The target is a GIY-YIG domain-containing protein from Pseudomonadota. Its binding site spans helices, strands and a long loop near the C-terminus, and the binder is a helical miniprotein of 74 residues.

Target sequence: MAAGGRKFTYVVYKITFPNGKIYIGKDIGRGGHSIRYFGSWSASLVESEFTKDQLMDFTIRREILFESPDRVEVSKKEIEFIISTKANDPRYGYNRTPRLAAPLVER

Starting binder: QPPPLGFPNWDDMIAEAERLPRDEAIEVLLSRADHLAAVLEVEAGYPPTPDAIASRRSERRALARVRRIVARLR

Predicted structure:
């Protein structure tokens, strides 16, 4: 039994890129929440928004927003954070799901 | 100009997961299923535009496929 461990189980993380845009992701523990794991965001999408010079000196921030041993709970939190931070709005982030609400607001 | 709506490539996601060892593939696919289920729950409240209907259909299809693959692997 892994009793009393300080090891994270499942996490929701946030990545902040140098242009201020974000990505919300979930890590189910395959990498053990290593500081070397920085998420599964689309490299080509992100890189298209920076110059070569900016990419040569490129810093991202990774924050853990939530941790739980309950896989279903973490997945629900992932979606909640995507929505609350607007990470699925291309003006603010790089997440592709959930879709933005229907275009009634933009009609 | 608003950016276009993108659909994730569910087929690529599933194919990547299926290349993992069996127990790892099950774990990843269950995580993907939980994500899709949560997405569908949120999107159920959206107005039923043609794009919303198409997106939900694609997501439901992907979820059903993921669940069938997990059942086969177990």
């Amino acid at each position: 039994m892994a009793a009393g461990g300080r090891k994270f189980t499942y996490v929701v993380y946030k990545i902040t890129f140098p242009n201020g845009k974000i990505y919300i992701g979930k890590d189910i523990g395959r990498g053990g929440h290593s500081i070397r794991y920085f998420g599964s965001w689309s490299a080509s999408l992100v890189e298209s928004e920076f110059t070569k010079d900016q990419l040569m000196d490129f810093t991202i921030r990774r924050e853990i927003l939530f941790e739980s041993p309950d896989r279903v709970e973490v997945s629900k939190k992932e979606i909640e954070f995507i929505i609350s931070t607007k990470a699925n709005d291309p003006r603010y982030g790089y997440n592709r799901t959930p879709r933005l609400a229907a275009p009634l607001v933009e009609r | 100009q608003p950016p276009p709506l993108g659909f994730p490539n569910w087929d690529d996601m599933i194919a990547e997961a299926e290349r993992l060892p069996r127990d790892e593939a099950i774990e990843v696919l269950l995580s993907r299923a939980d994500h899709l289920a949560a997405v569908l729950e949120v999107e159920a409240g959206y107005p039923p535009t043609p794009d919303a209907i198409a997106s939900r259909r694609s997501e439901r299809r992907a979820l059903a496929r993921v669940r069938r693959i997990v059942a086969r692997l177990r």

All structures and verdicts on binding here are computed, and none has been checked by experiment. Each mutant is made from, and compared with, the template, meaning the best design so far. Residues are the binder's unless marked as the target's.

## Mutant 1

His35, in the second helix, hydrogen-bonds to target Glu78 and Thr97. How does His35 to Trp fare?

Prediction: The calculation disfavors it and finds no reliable pose. The larger ring probably cannot reproduce histidine's fit between these polar partners.

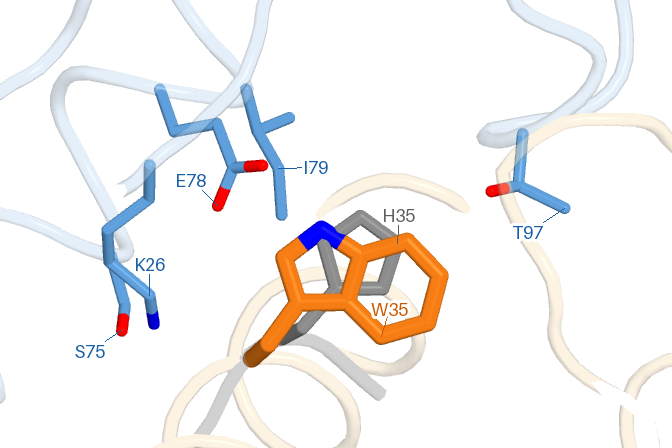
His35 to Trp near target Glu78 and Thr97, with the old side chain gray, the new one orange and target residues blue. Only one of the repeated predictions is pictured each time, with dashes for its possible hydrogen bonds; the discussion ignores those that don't recur across predictions.

## Mutant 2

Loop residue Phe7 rests on target Arg99, and Glu24 forms a salt bridge with target Arg30. What follows from Phe7 to Leu with Glu24 to Ile?

Prediction: The calculation has no preference. Ile24 loses the bridge, while Leu7 makes a backbone hydrogen bond to target Arg96, so losses and gains may cancel.

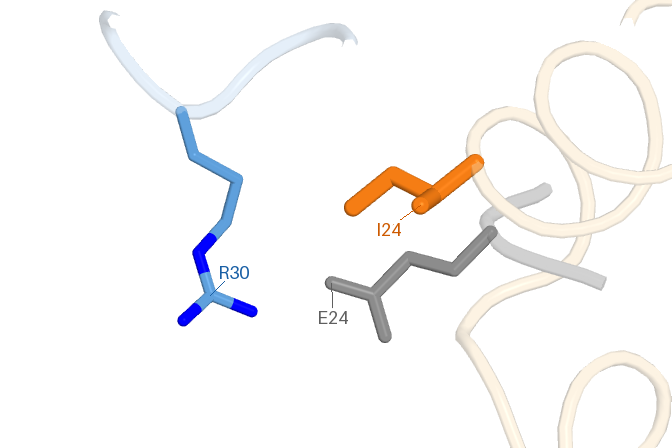
Glu24 to Ile near target Arg30.

## Mutant 3

Pro47, in a loop, only grazes target Ala102. Does Pro47 to Leu matter?

Prediction: It is neither favored nor disfavored. Leucine is just as peripheral, which likely explains the indifference.

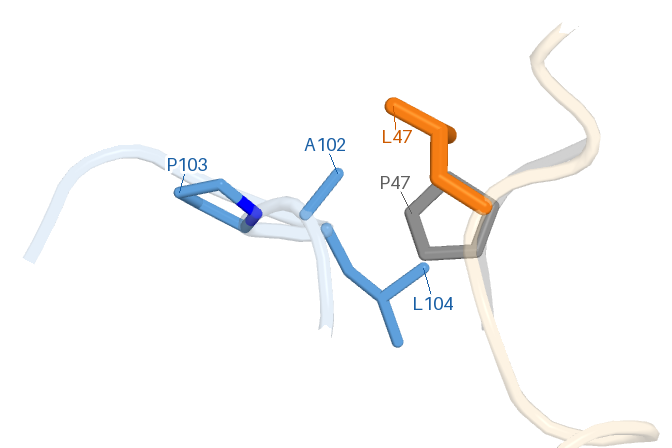
Pro47 to Leu near target Ala102, Pro103 and Leu104.

## Mutant 4

In the loops, Leu5 brushes target Arg99, while Tyr46 lies against target Arg99, Leu100 and Ala101 and bonds to the Arg99 backbone. What about Leu5 to Tyr with Tyr46 to His?

Prediction: This pair is favored and becomes the template. Tyr5 packs against target Leu45, Pro90 and Tyr94 and hydrogen-bonds to target Lys21, Glu49 and the Pro90 backbone. His46 keeps only target Ala101. A ring with a polar tip seems to suit the mixed patch around position 5, though neither swap is tested alone.

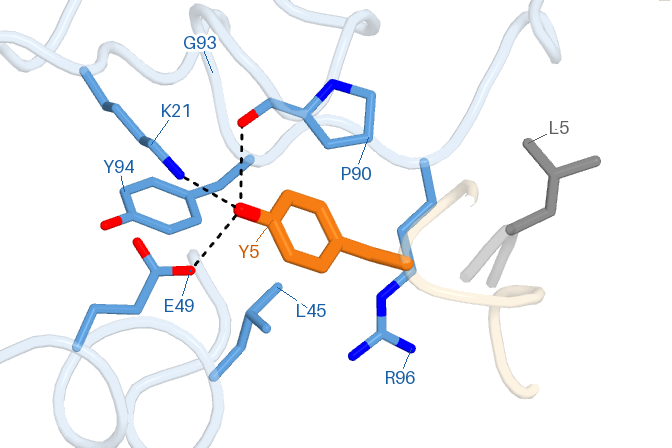
Leu5 to Tyr near target Lys21, Leu45, Glu49, Pro90 and Tyr94, with the old binder overlaid on the new pose.

## Mutant 5

Val39, in the second helix, sits against target Thr97 and Pro98. What does Val39 to Phe do?

Prediction: The calculation strongly disfavors it, and no dependable pose emerges. The space is probably too tight for a ring.

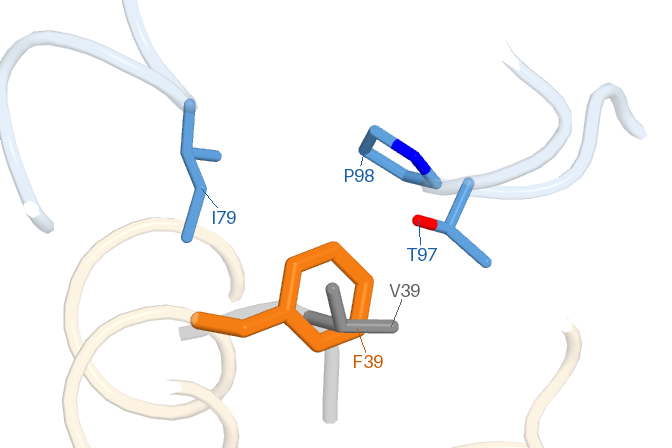
Val39 to Phe near target Ile79, Thr97 and Pro98.

## Mutant 6

One turn along, Val42 touches target Ile83 and Pro98. How is Val42 to Tyr received?

Prediction: It is heavily disfavored. Tyr42 also reaches target Ile79, but the binder shifts and Tyr5 loses target Lys21, Leu45 and Glu49. Added bulk here apparently displaces contacts elsewhere.

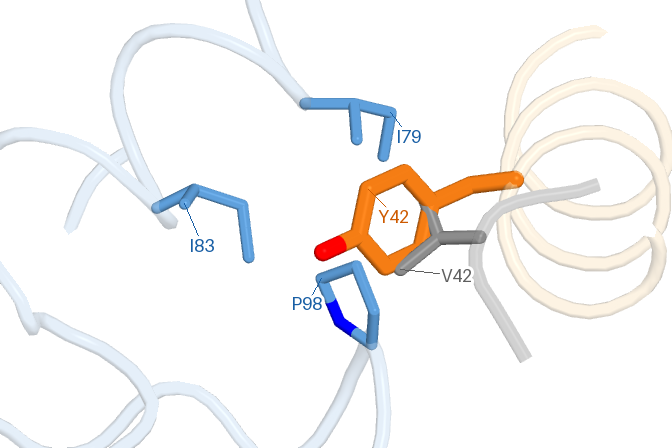
Val42 to Tyr near target Ile79, Ile83 and Pro98.

## Mutant 7

In the second helix, Arg22 has no steady partner, Val28 meets target Ile28, and Glu43 rests on target Pro98 and bonds to the target's Arg99 backbone. What comes of Arg22 to Tyr, Val28 to Ala and Glu43 to Gly?

Prediction: The trio is strongly disfavored. Tyr22 finds no partner, the two smaller residues give up those contacts, and the pose moves. Glycine may also weaken the helix.

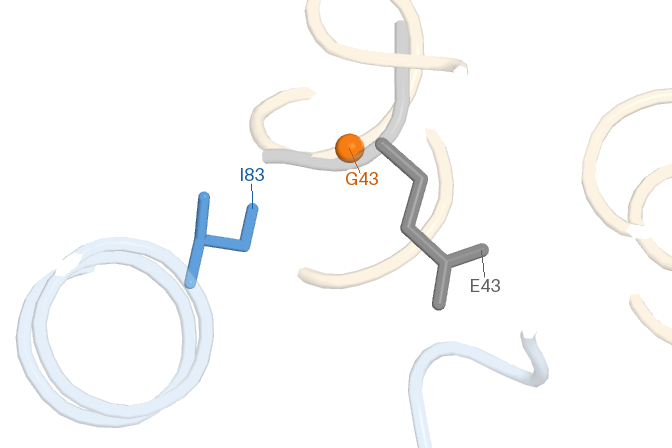
Glu43 to Gly near target Ile83, with the old binder overlaid on the new pose.

## Mutant 8

Ser31 bonds to target Lys26 through both side chain and backbone and touches target Ile28 and Arg71. His46 contacts target Ala101, and Asp51 is free. How do Ser31 to Gly, His46 to Arg and Asp51 to Thr fare?

Prediction: They are disfavored by a wide margin. Gly31 retains only the backbone bond, Arg46 bonds to the target's Arg99 backbone, and Thr51 hardly engages. Losing the serine hydroxyl is one plausible cost.

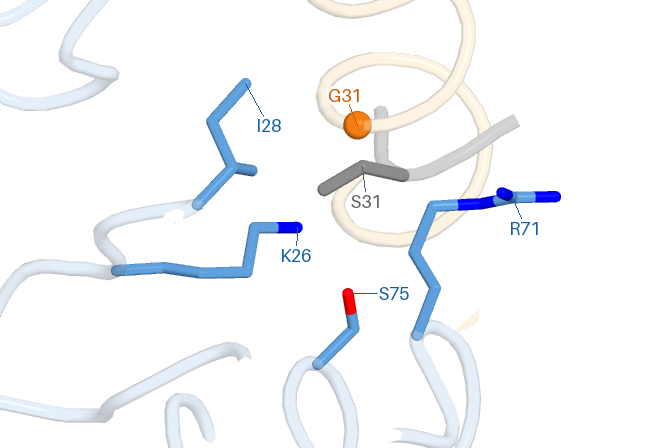
Ser31 to Gly near target Lys26, Ile28 and Arg71.

## Mutant 9

Tyr5 holds the patch around target Pro90, and His46 touches target Ala101. What happens with Tyr5 to Pro and His46 to Arg?

Prediction: The calculation strongly disfavors the pair. Pro5 makes no lasting contact, and Arg46 moves to target Leu100. The missing tyrosine is the likelier cause, although Arg46 may contribute.

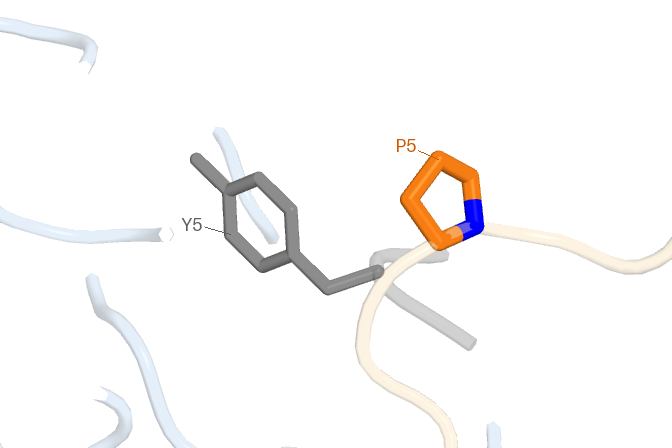
Tyr5 to Pro, with no target residue near enough to draw.

## Mutant 10

Arg32 has no steady contact, His35 links target Glu78 and Thr97, and His46 meets target Ala101. What about Arg32 to Asn, His35 to Leu and His46 to Leu?

Prediction: This mutant is sharply disfavored. Asn32 stays free and Leu46 adds packing, but the pose shifts. Leu35 touches target Glu78 without being able to hydrogen-bond, a likely penalty.

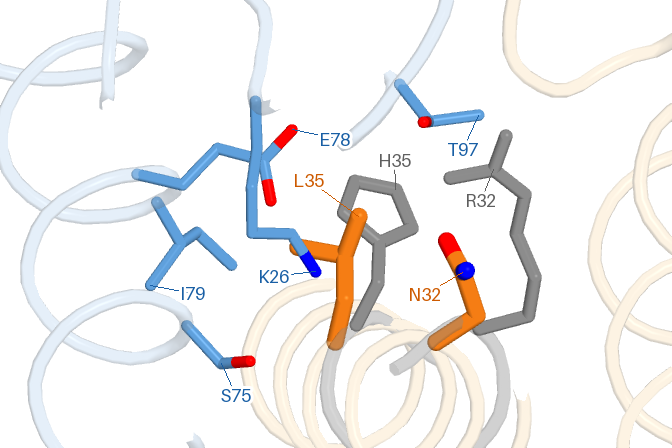
His35 to Leu and Arg32 to Asn, with target Lys26, Glu78 and Thr97.

## Mutant 11

Tyr5, His35 and His46 still hold the contacts just described. How do Tyr5 to Pro, His35 to Arg and His46 to Arg fare together?

Prediction: They are strongly disfavored. Arg35 forms a salt bridge with target Glu78 but misses target Thr97, Pro5 is unengaged, and the binder moves. The other two swaps are already costly together, so Arg35's share is unclear.

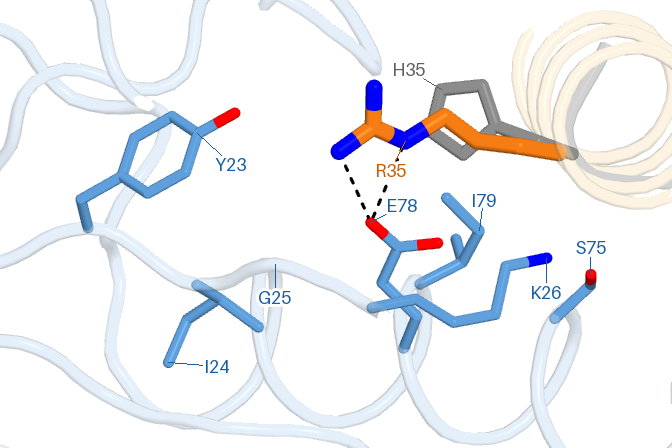
His35 to Arg near target Lys26, Glu78 and Ile79.

## Mutant 12

Pro4 skims target Pro90, Asp23 is free, and His35 bonds to target Glu78 and Thr97. What follows from Pro4 to Val, Asp23 to Phe and His35 to Lys?

Prediction: The set is disfavored. Val4 and Phe23 contribute little contact. Lys35 pairs with target Glu78 but drops target Thr97, and the pose shifts. Charge alone seems a poor substitute for histidine's two bonds.

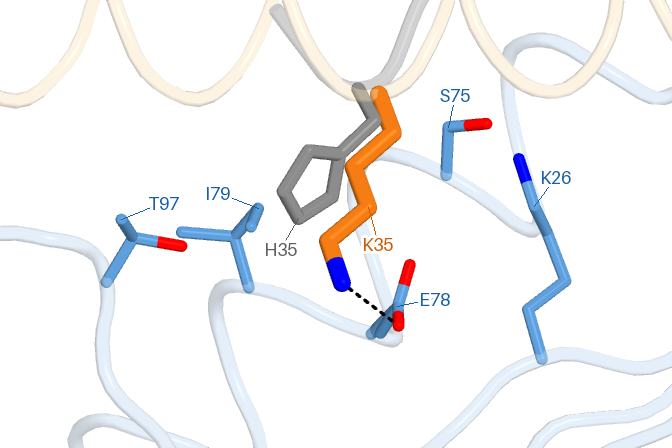
His35 to Lys near target Glu78 and Thr97.

## Mutant 13

Glu27 touches target Phe8, bonds to target Tyr10 and pairs with target Arg71, while Glu59 grazes target Thr97. What do Glu27 to Lys and Glu59 to Leu do?

Prediction: The calculation favors neither mutant nor template. Lys27 lies against target Tyr10 and Ile28, and Leu59 stays marginal. A new salt bridge from Asp51 to target Arg99 may offset the lost one.

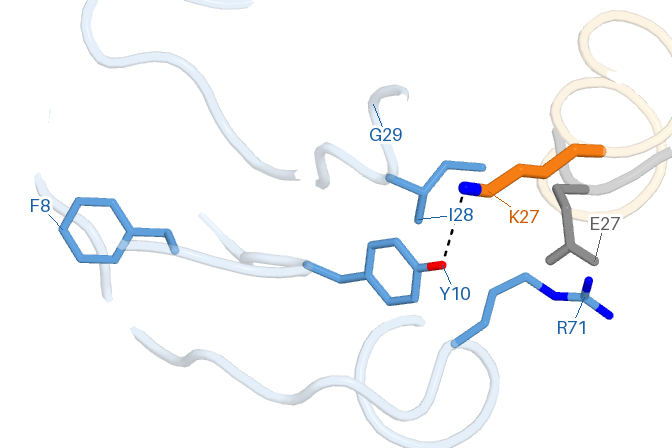
Glu27 to Lys near target Phe8, Tyr10, Ile28 and Arg71.

## Mutant 14

Terminal Gln1 touches target Pro103, and Ser31 bonds twice to target Lys26. How do Gln1 to Trp and Ser31 to Asn fare?

Prediction: The calculation disfavors them. Trp1 settles on target Arg99, Asn31 lacks the backbone bond, and Tyr5 loses several partners. Serine's size may suit this spot better, but either swap could be responsible.

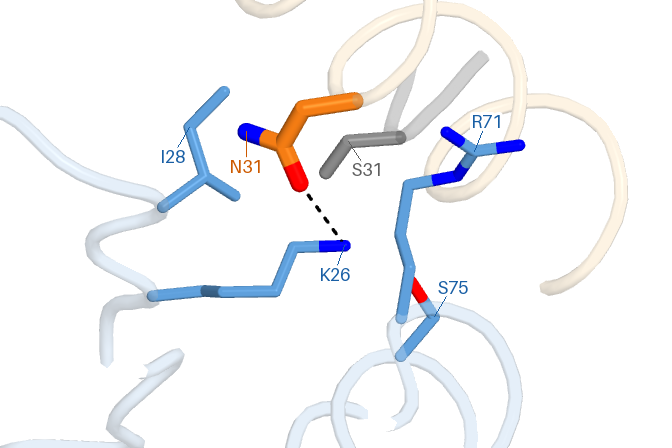
Ser31 to Asn near target Lys26, Ile28 and Arg71.

## Mutant 15

Pro2 is free, Leu30 rests on target Arg71, and Val39 meets target Thr97 and Pro98. What about Pro2 to Arg, Leu30 to Phe and Val39 to Ile?

Prediction: This combination is disfavored. Arg2 stays free, Phe30 keeps its partner, and Ile39 adds target Ile79. The contacts do not explain the decline.

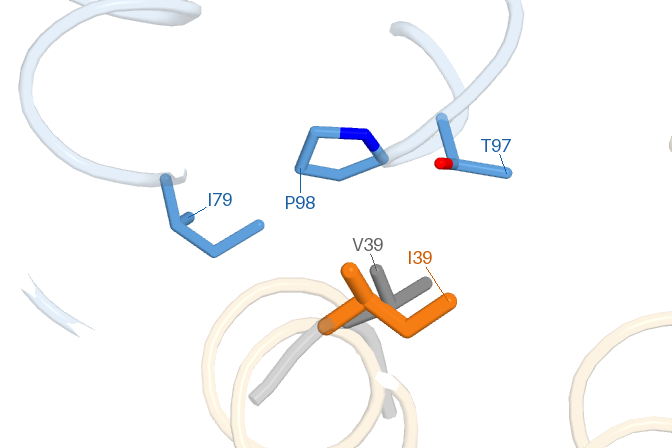
Val39 to Ile near target Ile79, Thr97 and Pro98.

## Mutant 16

Gly6, in the N-terminal loop, lightly touches target Arg96 and Arg99. What does Gly6 to Pro do?

Prediction: The swap is favored and joins the template. Pro6 itself hardly touches the target, but Tyr5 trades its bond to target Glu49 for backbone-mediated bonds to target Gly93 and Arg99. Asp51 also pairs with target Arg99. Proline probably stiffens the loop in a useful shape.

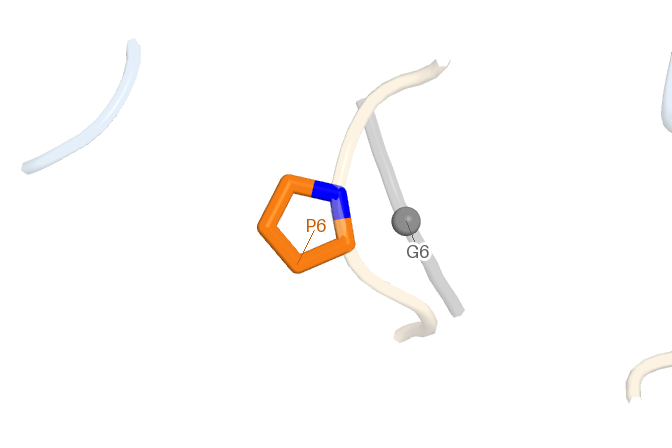
Gly6 to Pro, with no target residue near enough to draw.

## Mutant 17

Phe7 lies on target Arg99, Ala38 on target Ile79, and His46 on target Ala101. How do Phe7 to Arg, Ala38 to Val and His46 to Tyr fare?

Prediction: They are disfavored. Val38 and Tyr46 add contacts, but Tyr5 loses its bonds to target Pro90 and Arg99, and Arg7 sits close to the latter's positive charge. Repulsion or crowding could be involved.

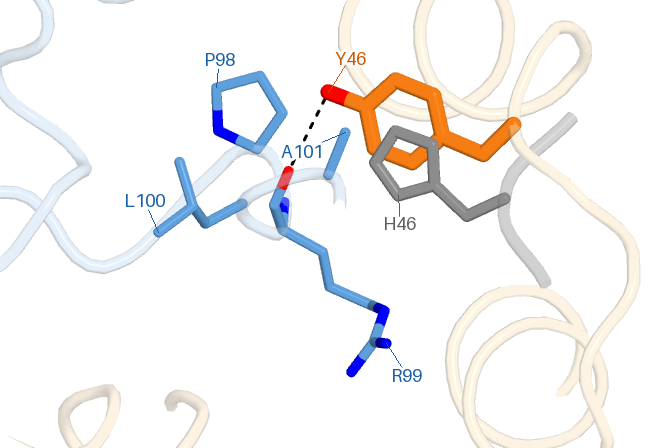
His46 to Tyr near target Pro98, Arg99 and Ala101.

## Mutant 18

Phe7 still rests on target Arg99, while helical residues Glu18 and Arg32 have no steady partners. What comes of Phe7 to Arg, Glu18 to Arg and Arg32 to Met?

Prediction: The calculation favors all three together, and they enter the template. Arg7 now only brushes the target, and Arg18 is free. Met32 and Met13 both pack against target Phe38. This new hydrophobic contact may explain the gain, though no swap is isolated. Arg7 is evidently tolerable in this setting.

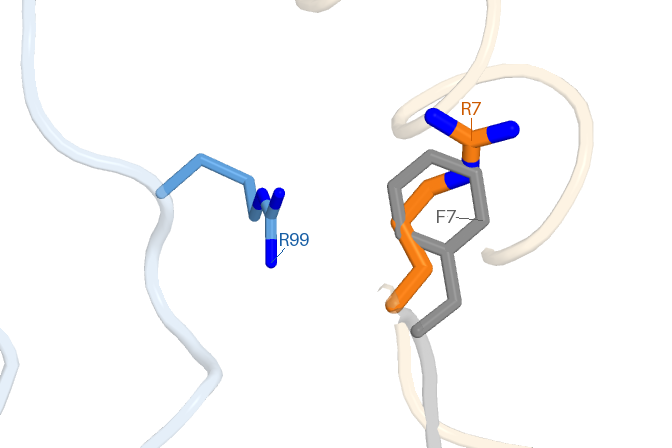
Phe7 to Arg near target Arg99.

## Mutant 19

Glu27 engages target Phe8, Tyr10 and Arg71, His46 touches target Ala101, and Ser55 meets target Arg99. What about Glu27 to Gln, His46 to Trp and Ser55 to Gln?

Prediction: The mutant is strongly disfavored. Gln27 loses those partners, Trp46 spreads onto target Pro98 and Arg99, and Gln55 keeps its contact. Since the mutant with Lys27 holds level, the lost salt bridge may not be the whole cause, and tryptophan's bulk may matter.

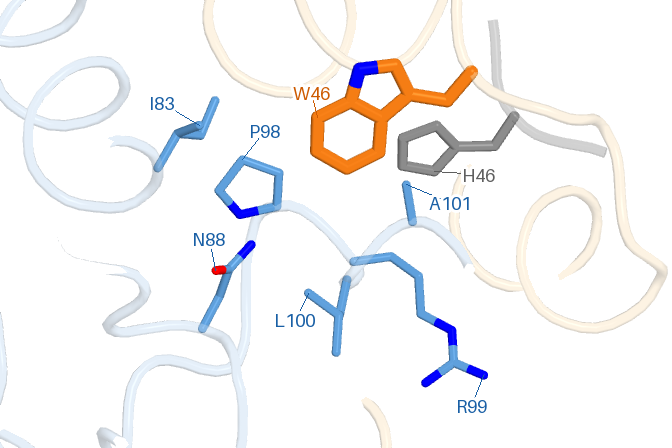
His46 to Trp near target Pro98, Arg99 and Ala101.

## What the target wants

Mutant 18 is the best design, strongly favored over the start and with a confidently predicted interface. It carries Leu5 to Tyr, Gly6 to Pro, Phe7 to Arg, Glu18 to Arg, Arg32 to Met and Tyr46 to His.

Final binder: QPPPYPRPNWDDMIAEARRLPRDEAIEVLLSMADHLAAVLEVEAGHPPTPDAIASRRSERRALARVRRIVARLR

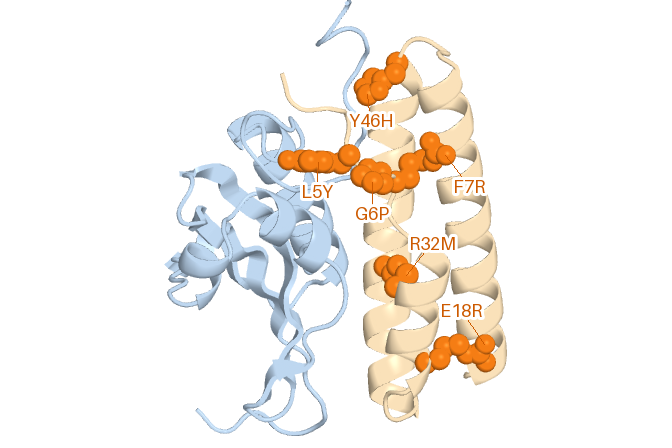
The final complex, with the target pale blue, the binder pale orange and the changed side chains as orange spheres.

Along the second helix, the predictions favor His35 linking target Glu78 and Thr97, a small hydroxyl at 31 for target Lys26, and compact valines at 39 and 42 against target Pro98. The best design also keeps Glu43 bonded to the target's Arg99 backbone and places hydrophobic Met32 on target Phe38. Glu27 and Asp34 pair with target Arg71, although position 27 shows some tolerance. In the loops, the predictions favor Tyr5 beside target Pro90 and Tyr94, followed by a rigid Pro6, with His46 retained at the edge.

The clearest swaps to avoid, each tested alone, are large aromatic rings at 35, 39 and 42. Every mutant that replaces Tyr5, Ser31, Glu43 or His46 is also disfavored, but always in company with other swaps.